Scientist: The target is a DUF4365 domain-containing protein from Methylobacteriaceae: MISENWSSVSPQQIGQIAEYIARIEFAKQGFSIYIPEVDDRGVDLLIHRDDTGYVKVQVKSLRGTGYVFMRKKHFKPAPDLALCLIVFSGPSFEMFFIPSTRWLTPCGVFRDNDYPEGISAPEYGINLSRKI

The starting antibody Fv is: VH: QVQLVQSGAEVKKPGSSVKVSCKASGYEFKDYFIHWVRQAPGQGLEWIGWILALVNSAEYNEKFKGKATITADESTNTAYMELSSLRSEDTAVYYCARDDGNTNFAYWGQGTLVTVSS VL: DIQMTQSPSTLSASVGDRVTITCRSSQSIIDEYGNNLLEWYQQKPGKAPKLLIYKGSTLQSGVPARFSGSGSGTEFTLTISSLQPDDFATYYCFQDFGTDLTFGQGTKVEVK

Co-folded model of the target and the binder:
């Protein structure tokens, strides 16, 4: 039995764990999974099942609550793009599949930021806490 | 037409529990926080906590930790607030309110009176 | 916890009067973007609160222009420029800066 001790795991390792979790969970649902050979477009997975088209997936993770964002350069809302969000809570996690089309009409916790003053790159976001 | 419709008034004995419902309509339920706020007779407003169904998370006022439990059911677009170990000082009107994570309770339920008496 | 203290507790006024209610926070409630995380609510007996002002001074949609909010940091003011019969109610300030969210104790505006 492997103990789940998150205190010694770096942010980069947490991100890699989230990608492994996403692969396992999509495989359980019967998806074929394809990994991009070149990691320069923000897409972590390509998934496919006979009753769906191909879907590009960007994986993000967080511990507890917080703000999650995707740069608009690499995340342009479309039917074939989705966010896979892994939320870690103590020894467990939950996985959420969020179609990018949710950002075509951003409302509630879904954010659309262009930063016209140039203080940050344009982004789509999701606010999972009250402290932004 | 955002609406929050709460369950009816409750009369309870000390030591029991109560579960108040808040049914949402007119918007995407899981994308907004639902807060619970109470008001004892003749008193001011007191924040209890919130839930965000999108990622199944909740936060509580320190005073209400262990006392209140806030849950949500996406299939019925309903938030719930349960109070345990009721005491007479828990007699209040309980409100739910919607929050988009930036501010600001623009939409409220009608309130649910919970009376705790022996 | 951030304490929110309103004054006065009760205010008697006539239709047409200029009404001013103040709210003091126990610490600054300005976020990192310069927003005052302060709201004003109106409540009538037996009704849920109604949002009037958010971010200290921004008027909520559908709220009459006679309502305004001002102040910054720890001192905030709700002003009703010409009181109307519909404005007799209890008013609450509210901060959403802290982890525990808190209301002021309320100010009742009643007919003189």
């Amino acid at each position: 039995m492997i103990s789940e001790n998150w205190s010694s795991v770096s942010p980069q390792q947490i991100g890699q764990i989230a990608e492994y979790i996403a692969r396992i969970e999509f495989a359980k649902q019967g998806f074929s999974i394809y990994i991009p050979e070149v990691d320069d477009r923000g897409v972590d997975l390509l998934i496919h099942r006979d009753d769906t088209g191909y879907v590009k997936v960007q994986v993000k993770s967080l511990r507890g609550t917080g703000y999650v964002f995707m740069r608009k350069k690499h995340f342009k809302p479309a039917p074939d793009l989705a966010l896979c969000l892994i939320v870690f809570s103590g020894p467990s996690f939950e996985m959420f599949f969020i179609p990018s089309t949710r950002w075509l009409t951003p409302c509630g916790v879904f954010r659309d930021n262009d930063y016209p003053e140039g203080i940050s790159a344009p982004e789509y976001g999701i606010n999972l806490s009250r402290k932004i | 037409q955002v609406q929050l419709v709460q369950s009816g008034a409750e009369v309870k004995k000390p030591g029991s529990s109560v579960k108040v419902s808040c049914k949402a309509s007119g918007y995407e339920f899981k994308d907004y926080f639902i807060h619970w706020v109470r008001q004892a007779p003749g008193q001011g407003l007191e924040w209890i906590g919130w839930i965000l169904a999108l990622v199944n998370s909740a936060e509580y006022n320190e005073k209400f930790k262990g006392k209140a439990t806030i849950t949500a059911d996406e299939s019925t677009n309903t938030a719930y607030m349960e109070l345990s170990s009721l005491r007479s000082e828990d007699t209040a009107v309980y409100y739910c309110a919607r929050d988009d994570g930036n501010t600001n309770f623009a939409y409220w339920g009608q309130g649910t009176l919970v009376t705790v008496s022996s | 916890d951030i304490q929110m203290t309103q004054s006065p507790s009760t205010l008697s006024a006539s239709v047409g009067d200029r009404v001013t209610i103040t709210c003091r926070s126990s610490q600054s409630i300005i976020d990192e973007y310069g927003n005052n995380l302060l709201e004003w609510y109106q409540q009538k007996p037996g009704k849920a609160p109604k949002l009037l002002i958010y971010k200290g001074s921004t008027l909520q949609s559908g709220v009459p222009a006679r309502f305004s909010g001002s102040g910054s940091g720890t001192e905030f003011t709700l002003t009703i420029s010409s009181l109307q019969p519909d404005d007799f109610a209890t008013y609450y300030c509210f901060q959403d800066f802290g982890t525990d969210l808190t209301f002021g104790q309320g100010t009742k505006v009643e007919v003189k």

Where do they meet?

Colleague: Numbering sequentially along each chain, the heavy loops cover target F96, C107 to F110, I126 and L128. Basic target residues R102, R111, R130 and K131 border this largely nonpolar patch, and the light chain reaches the last two. All structures and outcomes here come from computation, not experiment.

Scientist: What does heavy W50D+D100L do?

Colleague: Predicted binding is weaker. Heavy W50 rests against target R130, and heavy D100 makes a backbone hydrogen bond to target R111. The candidate cannot be placed reliably, so what replaces those contacts is unknown.

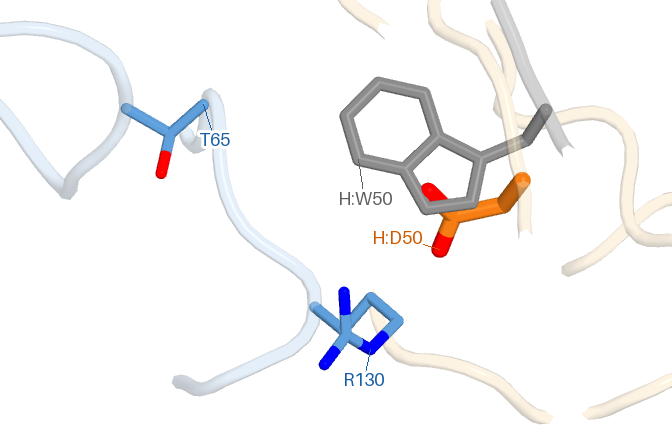
Heavy W50D near target T65 and R130, with the old side chain gray, the new orange and target residues blue. Dashes in these pictures mark polar contacts in a single prediction; only those that persist from model to model count as bonds in the text.

Scientist: And heavy D31A + light D96H?

Colleague: Predicted affinity rises, making this the baseline. The swaps give up salt bridges to target R102 and R130, but heavy A31 keeps the backbone bond to target V109. Heavy E28 takes over R102, and heavy T103 bonds to R130's backbone, which may compensate.

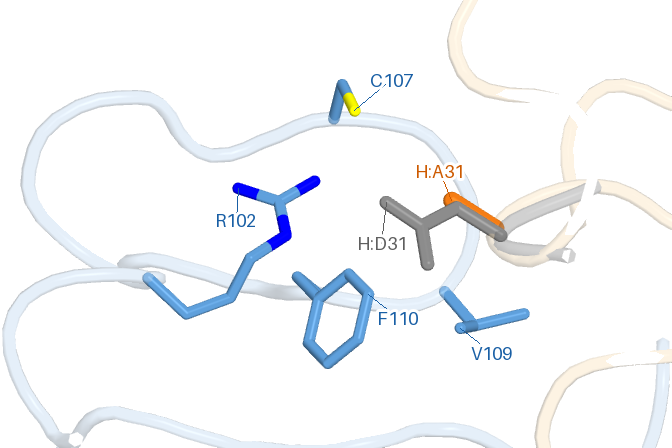
Heavy D31A with target R102, C107, V109 and F110.

Scientist: What about heavy A31D+V55I+N104G?

Colleague: Predicted binding is about level, so the baseline stays. Heavy D31 reclaims target R102 as heavy E28 loses it, apparently an even trade. Heavy I55 covers target F96 and L128 as valine does, and heavy G104 only grazes target R130.

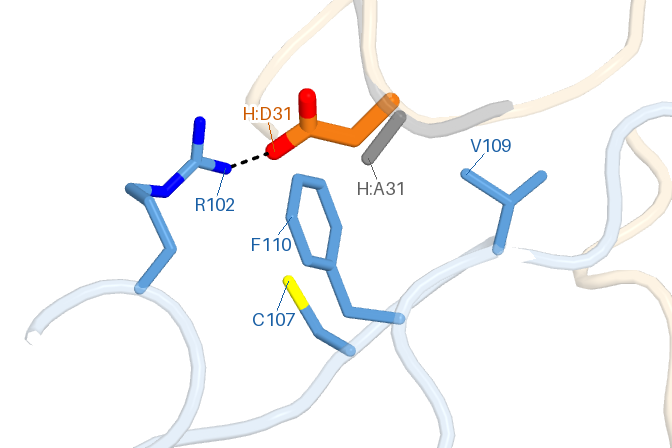
Heavy A31D with target R102, V109 and F110.

Scientist: Heavy A31R+N102Q?

Colleague: It is a far poorer predicted binder, with no dependable pose. In the baseline, heavy A31 touches target F110 and heavy N102 touches target I132. An arginine near target R102 might be repelled, though neither swap is tested alone.

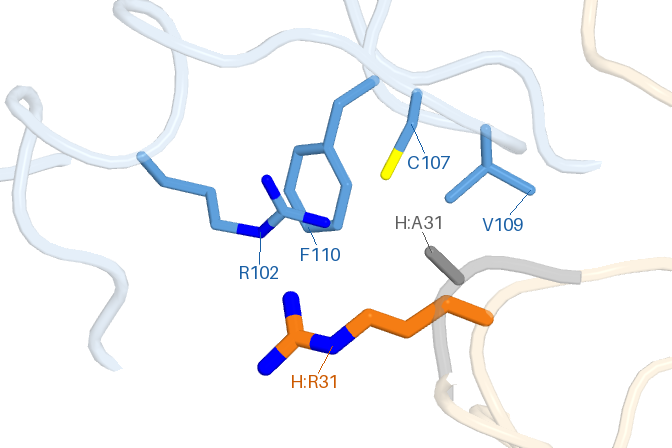
Heavy A31R near target R102, V109 and F110.

Scientist: How does heavy K30D+G101D fare?

Colleague: Predicted binding is much stronger, and both swaps enter the baseline. Neither position has a firm contact beforehand; now heavy D30 forms a salt bridge with target R102, and heavy D101 with target R111. Heavy D99 also regains its bridge to target R130. Acids seem to suit this basic rim.

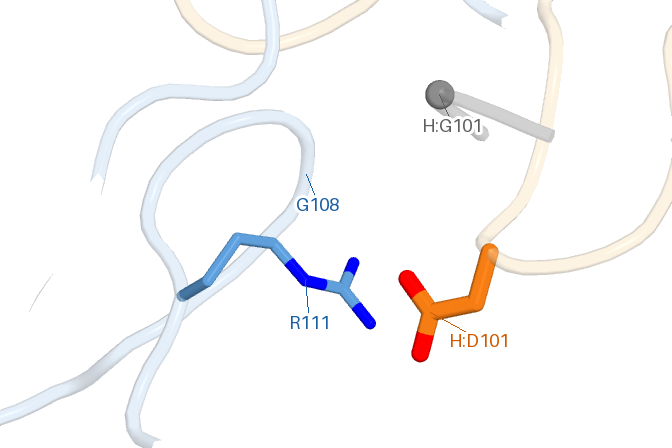
Heavy G101D with target G108 and R111, the old binder overlaid on the new pose.

Scientist: And heavy Y32F+L54Y?

Colleague: Predicted affinity falls sharply. Heavy F32 still lies against target C107 and G108, but lacks the hydroxyl that bonds to G108's backbone. Heavy Y54 keeps target I98 and F110 but loses I126. Either loss could matter.

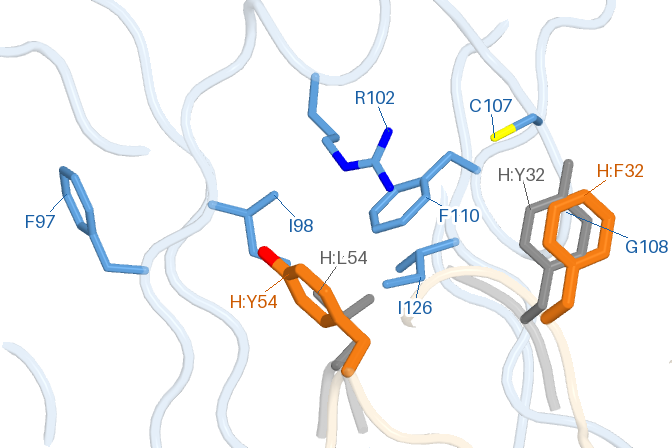
Heavy Y32F+L54Y with target I98, C107, G108, F110 and I126.

Scientist: What comes of heavy A31F+Y32Q+D99S?

Colleague: It is far inferior by the score. No trustworthy pose emerges, but the swaps remove heavy Y32's ring from target C107 and G108, and heavy D99's charge from target R130. Heavy F31 may also crowd target F110.

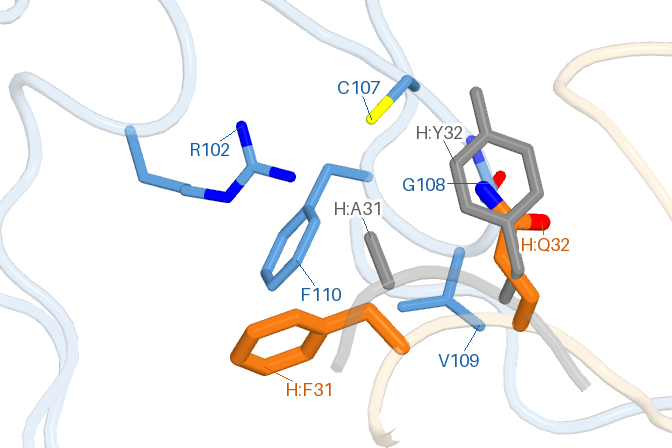
Heavy A31F+Y32Q near target C107, G108, V109 and F110.

Scientist: Heavy V55L+N56K?

Colleague: Predicted affinity hardly moves, and the baseline stands. Heavy L55 still covers target F96 and L128, suggesting tolerance for different aliphatic side chains. Heavy position 56 gives up only a faint touch on target E94 and F96.

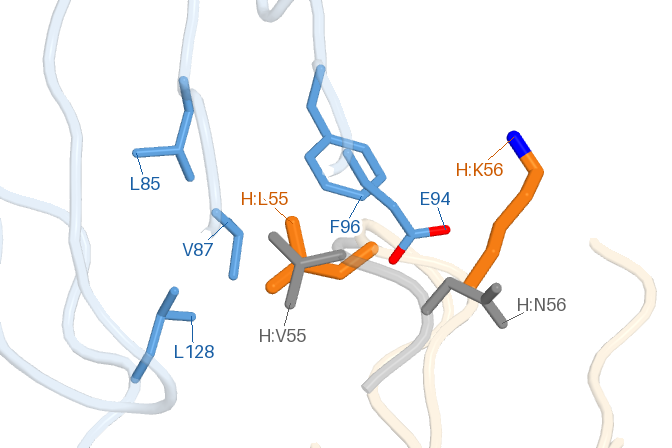
Heavy V55L+N56K with target E94, F96 and L128.

Scientist: What about heavy D30T+N102P + light F97L?

Colleague: This candidate is a poorer predicted binder. Heavy T30 offers target R102 a hydrogen bond in place of a salt bridge, and light L97 loses the backbone bond to target K131. Closer contact between heavy P102 and target I132 apparently cannot make up for that.

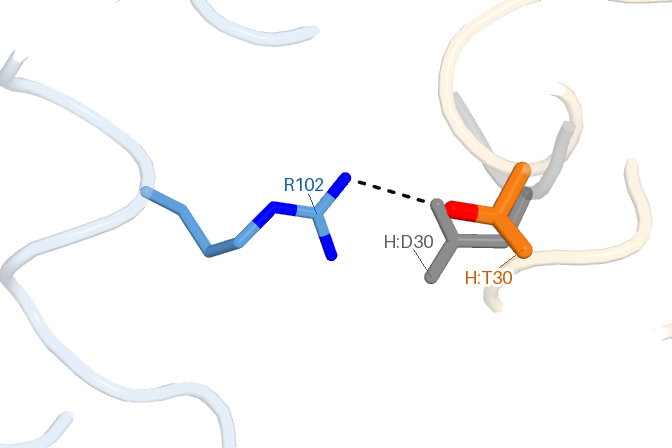
Heavy D30T with target R102.

Scientist: And heavy F33Y+L54R+N56G?

Colleague: Predicted binding is much weaker. The antibody sits differently: heavy Y33 leaves target V109 and R130 for K72 and K76, heavy R54 leaves target I98, F110 and I126 for P77 and A78, and heavy G56 makes no lasting contact. A charge plausibly fits badly in leucine's hydrophobic spot.

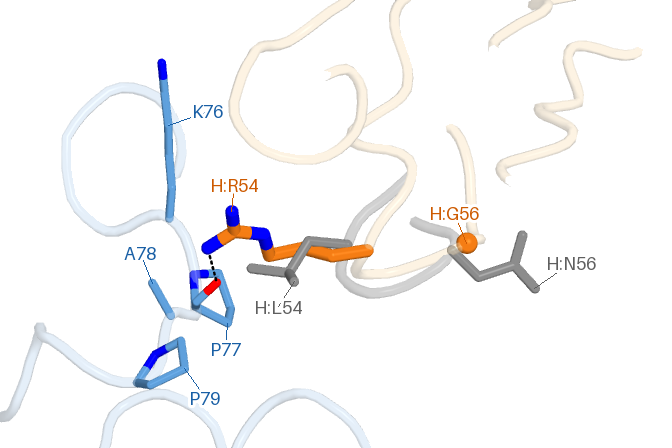
Heavy L54R+N56G with target K76 to P79, the old binder overlaid on the new pose.

Scientist: How about heavy H35Q + light D31N+L101E?

Colleague: It is superior by the score and becomes the baseline. Three idle positions engage: heavy Q35 hydrogen-bonds to target R130, light E101 forms a salt bridge with it as heavy D99 lets go, and light N31 bonds to target K131's backbone. Light H96 adds backbone bonds too, so the gain may belong to the whole polar network.

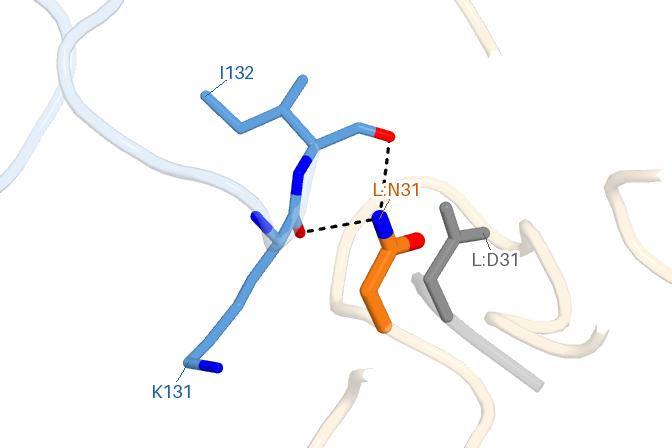
Light D31N with target K131 and I132.

Scientist: Heavy D30E+W50D?

Colleague: Predicted affinity falls. The longer heavy E30 loses the bridge to target R102, so reach seems to matter alongside charge. Heavy D50 trades ring packing for a bridge to target R130, but heavy Q35 and N104 lose their hydrogen bonds to that arginine.

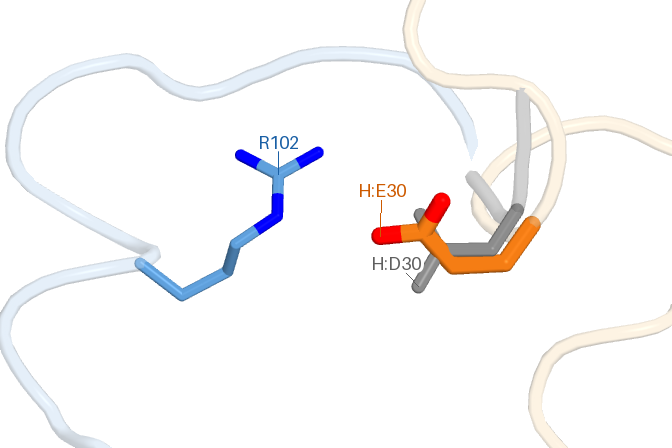
Heavy D30E with target R102.

Scientist: What does heavy W50Q + light Y33T do?

Colleague: It roughly ties by the score and is not kept. Packing against target R130 and I132 fades with the two rings, and heavy Q35 and light E101 release R130. Heavy D99 bridges to it again, perhaps offsetting those losses.

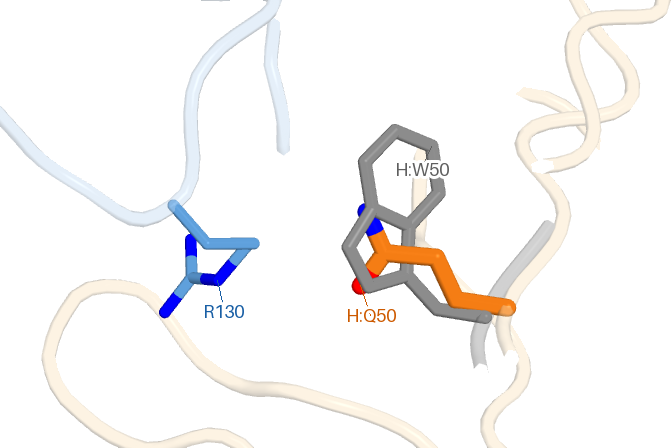
Heavy W50Q with target R130.

Scientist: And heavy Y32T + light G98Y?

Colleague: That is a much poorer predicted binder. Heavy T32 merely brushes target G108, probably too short to supply tyrosine's packing and hydrogen bond. Light Y98 loses glycine's backbone bond to target K131, and light N31 and L37 lose hold of that lysine too.

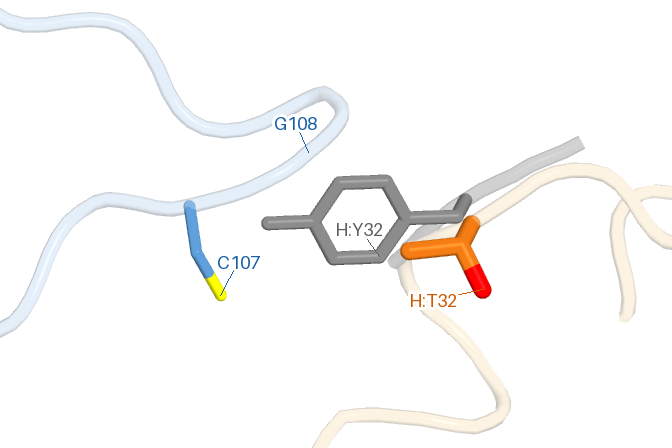
Heavy Y32T with target C107 and G108.

Scientist: Heavy F33Y+D101E?

Colleague: Predicted binding is essentially unchanged, so the baseline holds. Heavy Y33 keeps target R130 and exchanges L128 for V109. Heavy D101 by now only skims target R111, and E101 restores the bridge, but heavy Q35 loses its bond to target R130, possibly cancelling the benefit.

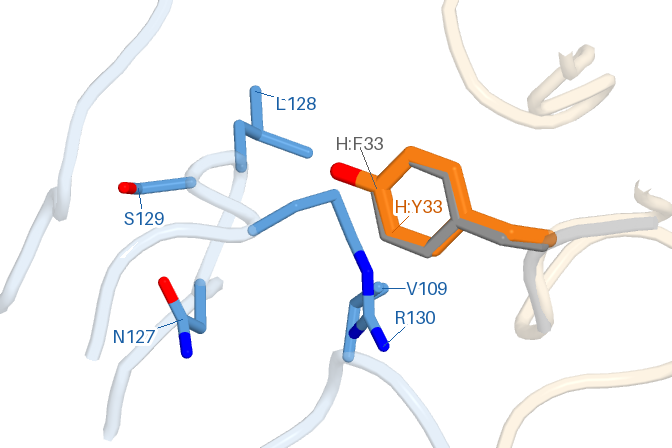
Heavy F33Y with target V109, L128 and R130.

Scientist: Which design comes out best?

Colleague: The one carrying heavy K30D+D31A+H35Q+G101D and light D31N+D96H+L101E, a far better predicted binder than the start, with a confidently modelled interface: VH: QVQLVQSGAEVKKPGSSVKVSCKASGYEFDAYFIQWVRQAPGQGLEWIGWILALVNSAEYNEKFKGKATITADESTNTAYMELSSLRSEDTAVYYCARDDDNTNFAYWGQGTLVTVSS VL: DIQMTQSPSTLSASVGDRVTITCRSSQSIINEYGNNLLEWYQQKPGKAPKLLIYKGSTLQSGVPARFSGSGSGTEFTLTISSLQPDDFATYYCFQHFGTDETFGQGTKVEVK

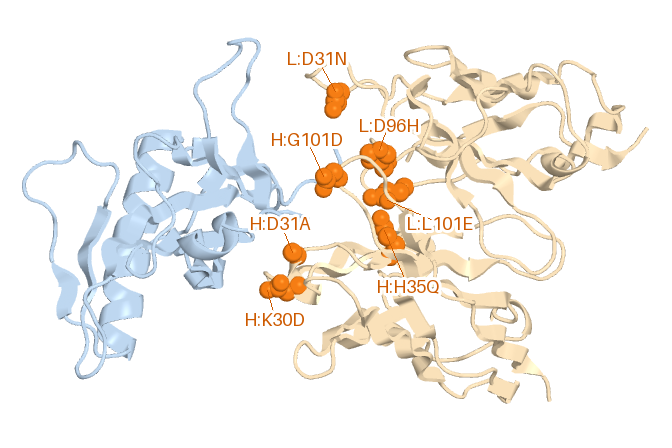
The final complex, target pale blue and binder pale orange, with side chains that differ from the start as orange spheres.

Scientist: So what does this target want?

Colleague: The predictions favor a hydrophobic centre with well-placed polar partners around it, though swaps always come in groups, so individual roles are inferred. In the centre, they favor heavy Y32 against target C107 and G108, an aromatic at heavy 33, leucine at heavy 54 against target F110 and I126, and an aliphatic at heavy 55 against target F96 and L128. A small residue at heavy 31 preserves the backbone bond to target V109.

Around the rim, they favor heavy E28 and D30 for target R102, an acid at heavy 101 near target R111, and heavy Q35 with light E101 for target R130. Light N31 and light 96 to 98 hold target K131 through bonds involving backbone atoms.

They argue against replacing heavy Y32, adding bulk at heavy 31, heavy 54 or light 98, and assuming any acid will do: both candidates with aspartate at heavy 50 are poorer predicted binders.